# Side chains at a minibinder interface

The target is a bacterial dinitrogenase iron-molybdenum cofactor biosynthesis protein.

Target sequence: MIAIPLSKEDSTVISDLYGNAPYFALLDLSSGYFNVKENIGCGNGLETAKCVEELGAKSTIFYHMGEGVFNHLNENKVKVYSAAKTYLTIEDIYRNILNKSCKVVTKENCESLLDSGTTSCSCECDKN

Starting minibinder: SFRAEMKAIYALGDSGAISDEETLRRMFAVLEKYKDPKEPQDRSMYQLAEIKARKVIRKIRAAQ

Backbone model:
């Protein structure tokens, strides 16, 4: 199951926001059907990551994502895909995953795929 | 194909070449023609088409 961020409950395209996306589409890769759930962590990147994990997603996809959010998902064994194009529909994402044309984010390639230089400190308070 | 037929309808509706009511009527005809898709890839596309048809319904109702 892949969690796809949505800006509205009836959105057909991926949101360019992740931690501020109010909804997720949960696409079942075996059936091709999806359902839409609220992001209970909306407004906070780490709470969004926890929401995605609690919804049972084994993978997710983003257009923009902070490094702290990626680290949390990766540590919890959620596979993270980068959406390299804008205006991808839920169906486009499904086809791209099945064709293995989505880029998997790893610790080795994350610097080029994440918004590390602009990440808000609100996800990582004064610990460092 | 389903994808080609729906995209043609979207293009006509988005350009204003056909009315919202005509757009919806054509969408329902194509949805009936391709109902109960057996392949998972076709199912996600069908579900998106249903969502788009509901959006056209809301647009028509909002024009009251």
């Amino acid at each position: 199951m892949i969690a796809i961020p949505l800006s509205k409950e009836d959105s057909t395209v991926i949101s360019d926001l992740y931690g501020n996306a109010p909804y997720f589409a949960l696409l079942d890769l075996s059936s091709g059907y999806f359902n839409v759930k609220e992001n209970i962590g909306c407004g906070n990147g780490l709470e969004t990551a926890k929401c995605v994990e609690e919804l049972g997603a084994k993978s997710t996809i983003f257009y923009h994502m902070g490094e702290g959010v990626f680290n949390h998902l990766n540590e919890n064994k959620v596979k993270v895909y980068s959406a390299a194009k804008t205006y991808l529909t839920i169906e486009d994402i499904y086809r791209n995953i099945l064709n293995k044309s989505c880029k998997v984010v790893t610790k080795e390639n994350c610097e080029s795929l994440l918004d590390s230089g602009t990440t808000s400190c609100s996800c990582e308070c004064d610990k460092n | 194909s389903f994808r080609a037929e729906m995209k043609a309808i979207y293009a006509l509706g988005d350009s204003g070449a056909i009315s919202d009511e005509e757009t919806l009527r054509r969408m329902f005809a194509v949805l009936e023609k391709y109902k109960d898709p057996k392949e998972p890839q076709d199912r996600s596309m069908y579900q998106l088409a249903e969502i788009k048809a509901r959006k056209v319904i809301r647009k028509i109702r909002a024009a009251q």

Every structure and outcome below is a computed prediction, and none was measured in a laboratory.

## The third helix and the first helix's charges

The first variant was R43T+L48V, both in the binder's third helix. R43 had hydrogen-bonded to the backbone of target S31 and rested on Y33, while L48 lay against target T12, F34, I90 and E91. There was reason to expect that the pair made binding weaker. No reliable binding geometry emerged, so the loss could not be traced to either mutation. The starting design remained the incumbent, the best so far and the parent of the next variant.

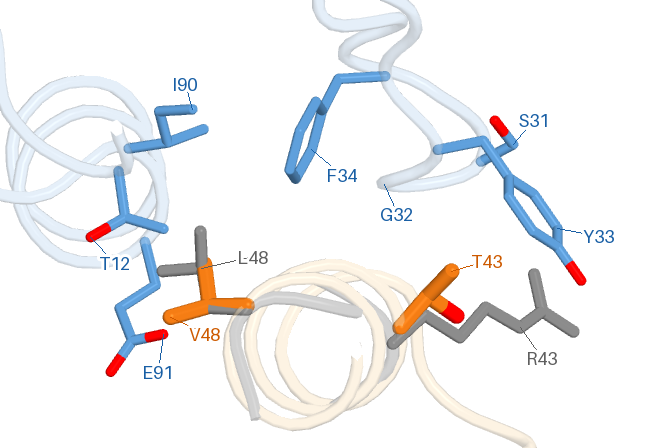
R43T+L48V near target S31, Y33, F34 and I90, with old side chains gray, new ones orange and target residues blue. Here and below, any dashes link polar atoms that lie close in one sampled model; only those that persist from model to model count as bonds in the text.

R3->F+R43->V removed the same arginine and another in the first helix, R3, which had formed salt bridges with target E91 and D92 while sitting near R95. Predicted affinity turned out far lower. The binder could not be placed with confidence; losing polar contacts on both helices may have been the cause.

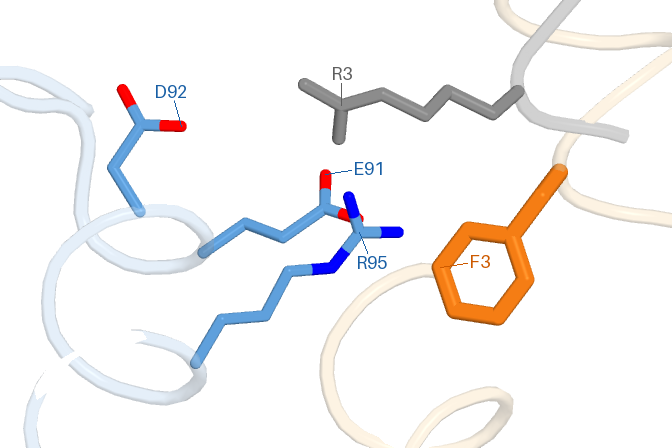
R3->F beside target E91, D92 and R95.

Next, L48->D alone replaced the leucine lying against target T12, F34, I90 and E91. Modelled binding was greatly diminished by it, and the binder's position became uncertain. A carboxylate is costly to strip of water, and this one would probably have faced nonpolar side chains and the like charge of target E91.

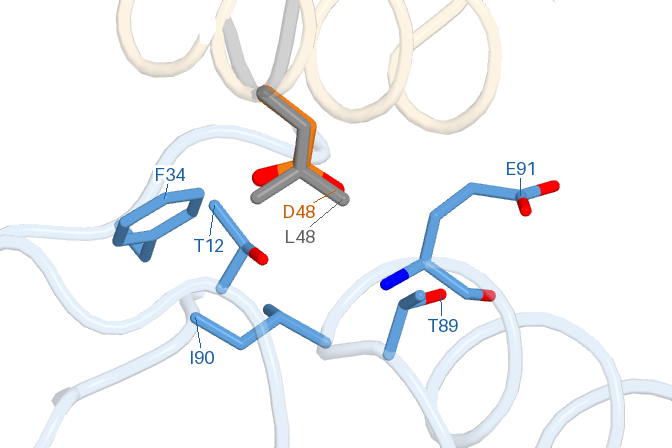
L48->D laid onto the incumbent's pose, with target T12, F34, T89, I90 and E91.

Q41->F+S44->I changed a glutamine that touched target Y94 and L98, and a serine whose backbone hydrogen-bonded to that of target G32. This variant was predicted to bind far more strongly and became the incumbent. F41 lay against target E91, Y94 and R95, and I44 against L27, G32, E91 and Y94. Binder R43 gained a hydrogen bond to target Y33, and binder Q47 one to the G32 backbone. Burying more nonpolar surface probably helped, though neither mutation was tested alone.

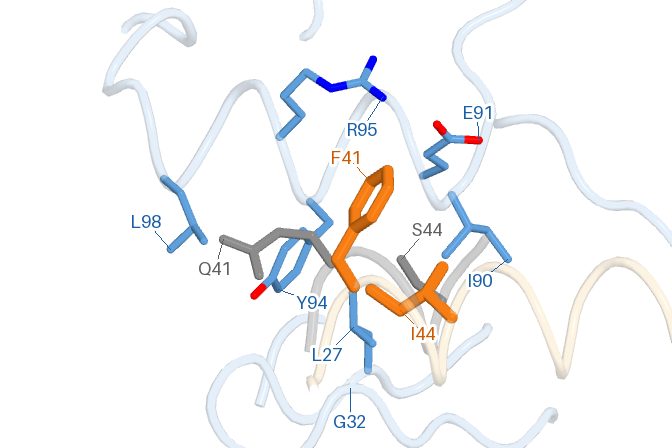
Q41->F+S44->I among target L27, G32, E91, Y94, R95 and L98.

P40->L replaced the proline that met target S31 and Y94. The mutation sharply lowered predicted binding and left no dependable pose. Proline's compact, rigid ring may have shaped this end of the helix in a way leucine could not.

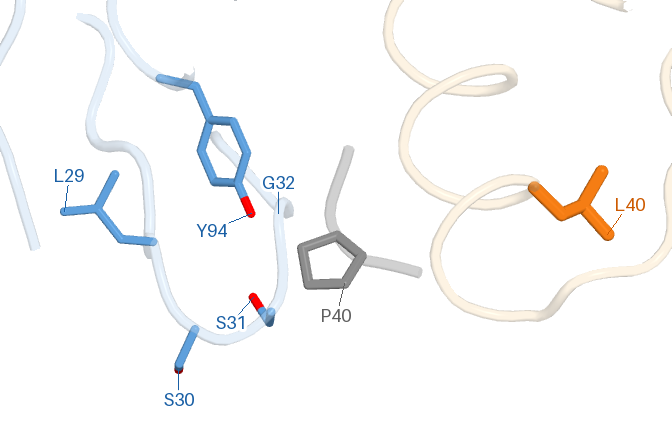
P40->L laid onto the incumbent's pose, near target S30, S31 and Y94.

In R3->E+L48->V, the outgoing arginine had paired with target E91 but lay near R95, and the leucine had touched target T12, F34 and I90. There was reason to expect stronger binding, and both mutations were kept. E3 formed a salt bridge with target R95, while V48 reached only T12 and F34. Binder K7 now lay near target R95, and binder K55 lost its hydrogen bond to target D10. Turning repulsion into attraction at position 3 was a plausible benefit, but it was not isolated.

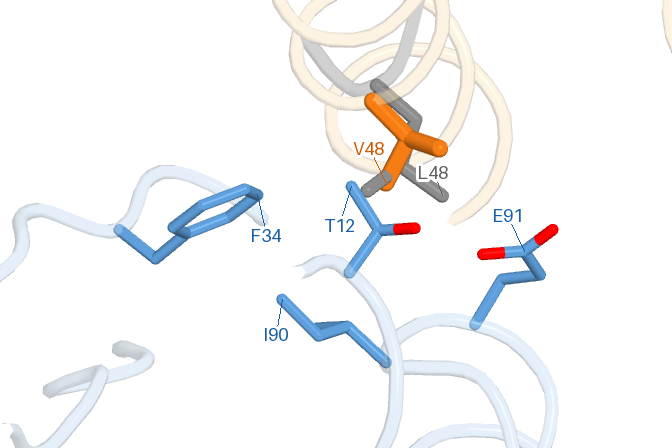
L48->V with target T12, F34, I90 and E91.

K7->E+V48->Y reversed the charge near target R95 and enlarged the residue on target T12 and F34. Computed binding was greatly diminished. E7 found no lasting partner, Y48 touched only T12, and the salt bridge from binder E3 disappeared. Tyrosine may have been too bulky for a site that accepted leucine and valine, although E7 could also have contributed.

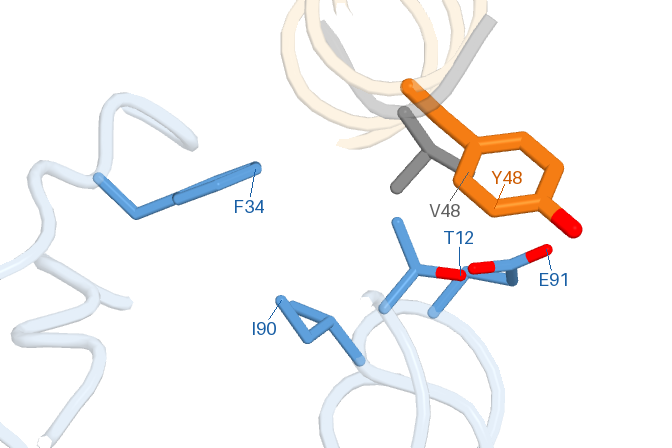
V48->Y beside target T12, F34, I90 and E91.

## The face against target F34 and E91

M45->V shortened a side chain that had rested on target E91. The variant was predicted to bind more strongly and became the incumbent. V45 only grazed E91, but binder V48 now reached that residue, and binder P40 reached target S30. The smaller side chain perhaps let the helix settle closer.

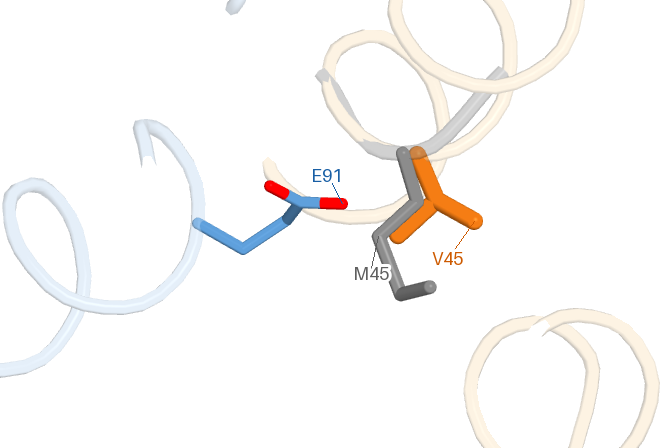
M45->V next to target E91.

I44->L+I51->Y altered an isoleucine nestled among target L27, G32, I90, E91 and Y94, and another lying on target D10, T12 and F34. The pair lowered predicted binding considerably. L44 added contact with target F34 and a backbone hydrogen bond to G32, and Y51 reached target V36. However, binder P40 left target Y94, and binder R43 lost its contact with G32 and its hydrogen bond to Y33. The new shapes may have bought local contacts at the expense of the overall fit.

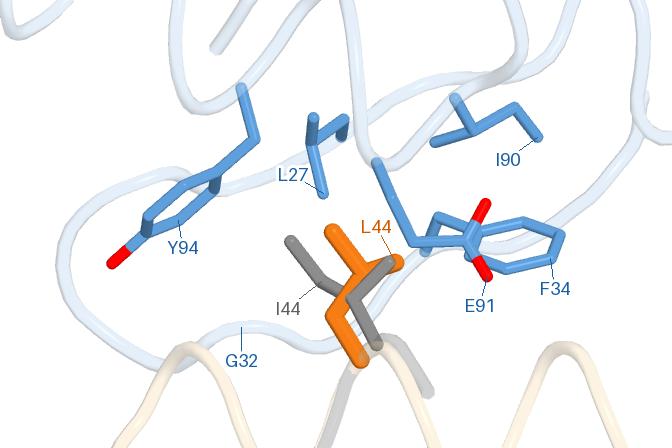
I44->L among target L27, G32, F34, I90, E91 and Y94.

## The target strand from G32 to F34

R43->Y+Q47->I replaced polar residues that both leaned on target Y33. R43 had hydrogen-bonded to that tyrosine and the target's S31 backbone, and Q47 to the backbone of target G32 and F34. Predicted affinity turned out far lower, with no trustworthy pose. Isoleucine's side chain cannot form glutamine's hydrogen bonds, which may account for part of the drop.

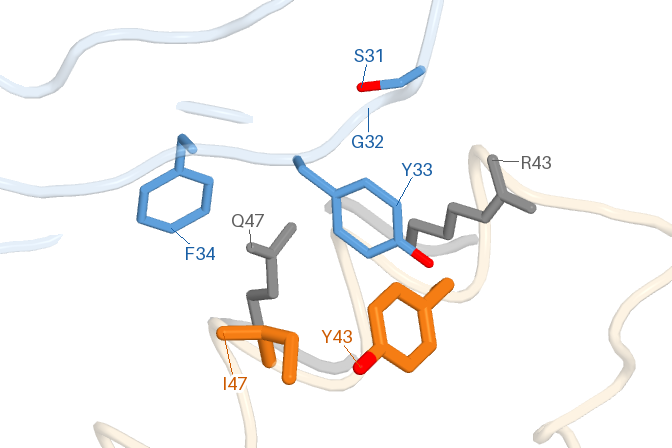
R43->Y+Q47->I laid onto the incumbent's pose, along target S31, G32, Y33 and F34.

P40->Q+Q47->L exchanged the same glutamine along with the proline touching target S30, S31 and Y94. Modelled binding was severely diminished, and the complex was too uncertain to read contacts from. Either mutation could have been responsible, since replacing the proline alone had already been costly.

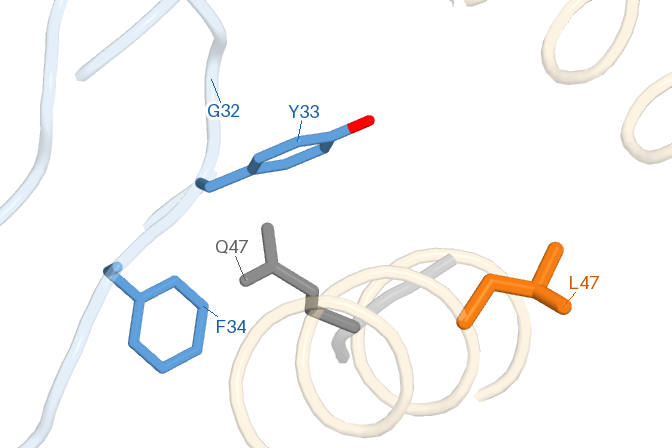
Q47->L beside target G32, Y33 and F34.

Q47->F+R58->I removed the amide bonded to the target strand and the arginine paired with target D10. The variant was expected to bind less strongly. F47 still lay on target Y33 and F34 but made no backbone hydrogen bonds, I58 had no persistent contact, and binder R43 lost its bond to Y33. Aromatic packing apparently could not make up for the missing polar contacts.

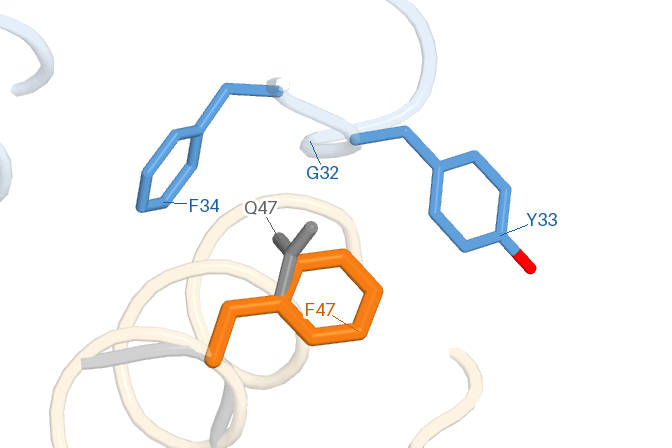
Q47->F with target G32, Y33 and F34.

R43->M alone replaced the arginine that lay along target G32 and Y33 and hydrogen-bonded to S31 and Y33. It kept predicted binding about steady, and the incumbent retained R43. M43 preserved the packing without the hydrogen bonds, suggesting that a long, flexible side chain mattered more here than a charged tip. Threonine, valine and tyrosine lack that shape, but each was tried only alongside another mutation.

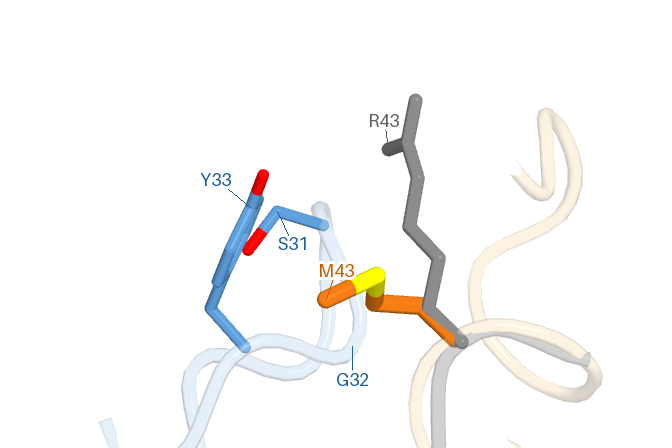
R43->M near target S31, G32 and Y33.

## Between the target's strand and helix

I44->Y+Q47->V changed the isoleucine between target L27, I90 and Y94, and the glutamine bonded to target G32 and F34. There was reason to expect far weaker binding. No clear binding mode was found. Crowding by tyrosine and loss of the amide were both plausible causes.

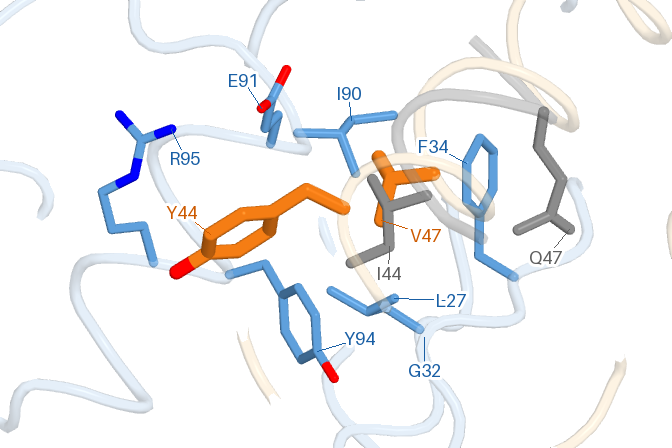
I44->Y+Q47->V among target L27, G32, F34, I90 and Y94.

V45->R+Q47->W replaced the valine that skimmed target E91 and, again, the glutamine on the strand. Computed affinity turned out much lower. R45 formed a salt bridge with target E91 but approached R95, while W47 kept a backbone hydrogen bond to target F34 and lost the one to G32. Binder E3 lost its salt bridge and lay near target E91. The larger residues may have shifted the binder into a poorer arrangement of charges.

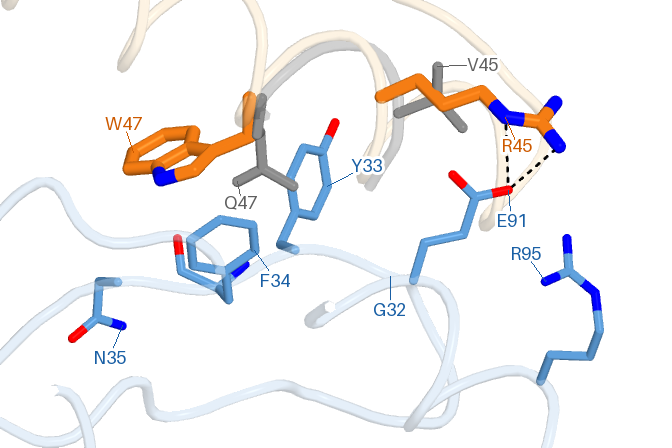
V45->R+Q47->W with target G32, Y33, F34, E91 and R95.

I44->T+V45->N put polar residues in place of the isoleucine touching target L27, I90 and Y94 and the valine at the edge of target E91. Predicted binding was greatly diminished. T44 hydrogen-bonded to the target's G32 backbone but no longer reached L27 or I90, and N45 rested on E91. Binder R43 and Q47 lost their hydrogen bonds to target Y33 and G32, respectively. The loss of nonpolar bulk at position 44 probably contributed.

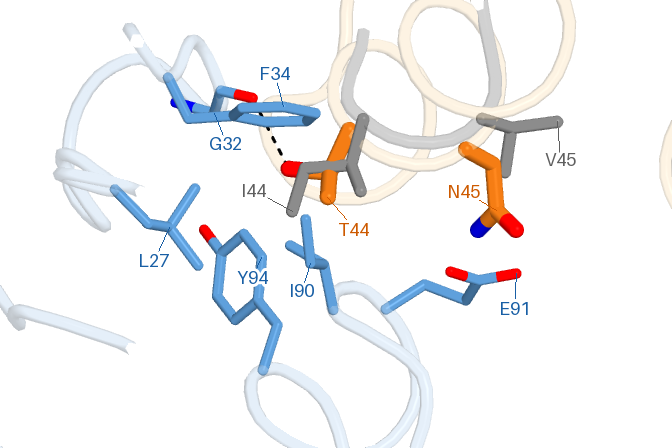
I44->T+V45->N among target L27, G32, F34, I90, E91 and Y94.

## The whole interface

The best design overall carried R3->E+Q41->F+S44->I+M45->V+L48->V. It was predicted to bind far more strongly than the start, through a well-defined interface.

Final sequence: SFEAEMKAIYALGDSGAISDEETLRRMFAVLEKYKDPKEPFDRIVYQVAEIKARKVIRKIRAAQ

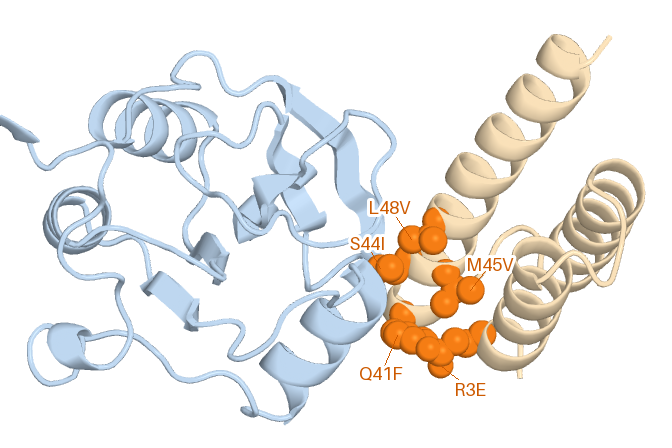
The final complex, with the target pale blue, the binder pale orange and side chains that differ from the start as orange spheres.

The predictions favored an interface carried by the binder's third helix, with proline at 40, an aromatic ring at 41, and aliphatic side chains at 44, 48 and 51 covering target T12, L27, F34, I90 and Y94. Position 45 did best with a compact valine. Glutamine at 47 supplied hydrogen bonds to the target strand, and every variant lacking it fared worse, while position 43 accepted either arginine or methionine. At the edges, the favored design paired binder E3 with target R95 and binder R58 with target D10.

The predictions disfavored aspartate at 48 and leucine at 40. Less certainly, because the mutations came in pairs, they also argued against tyrosine at 44, 48 or 51, leucine or small polar residues at 44, and hydrophobic replacements for the glutamine at 47.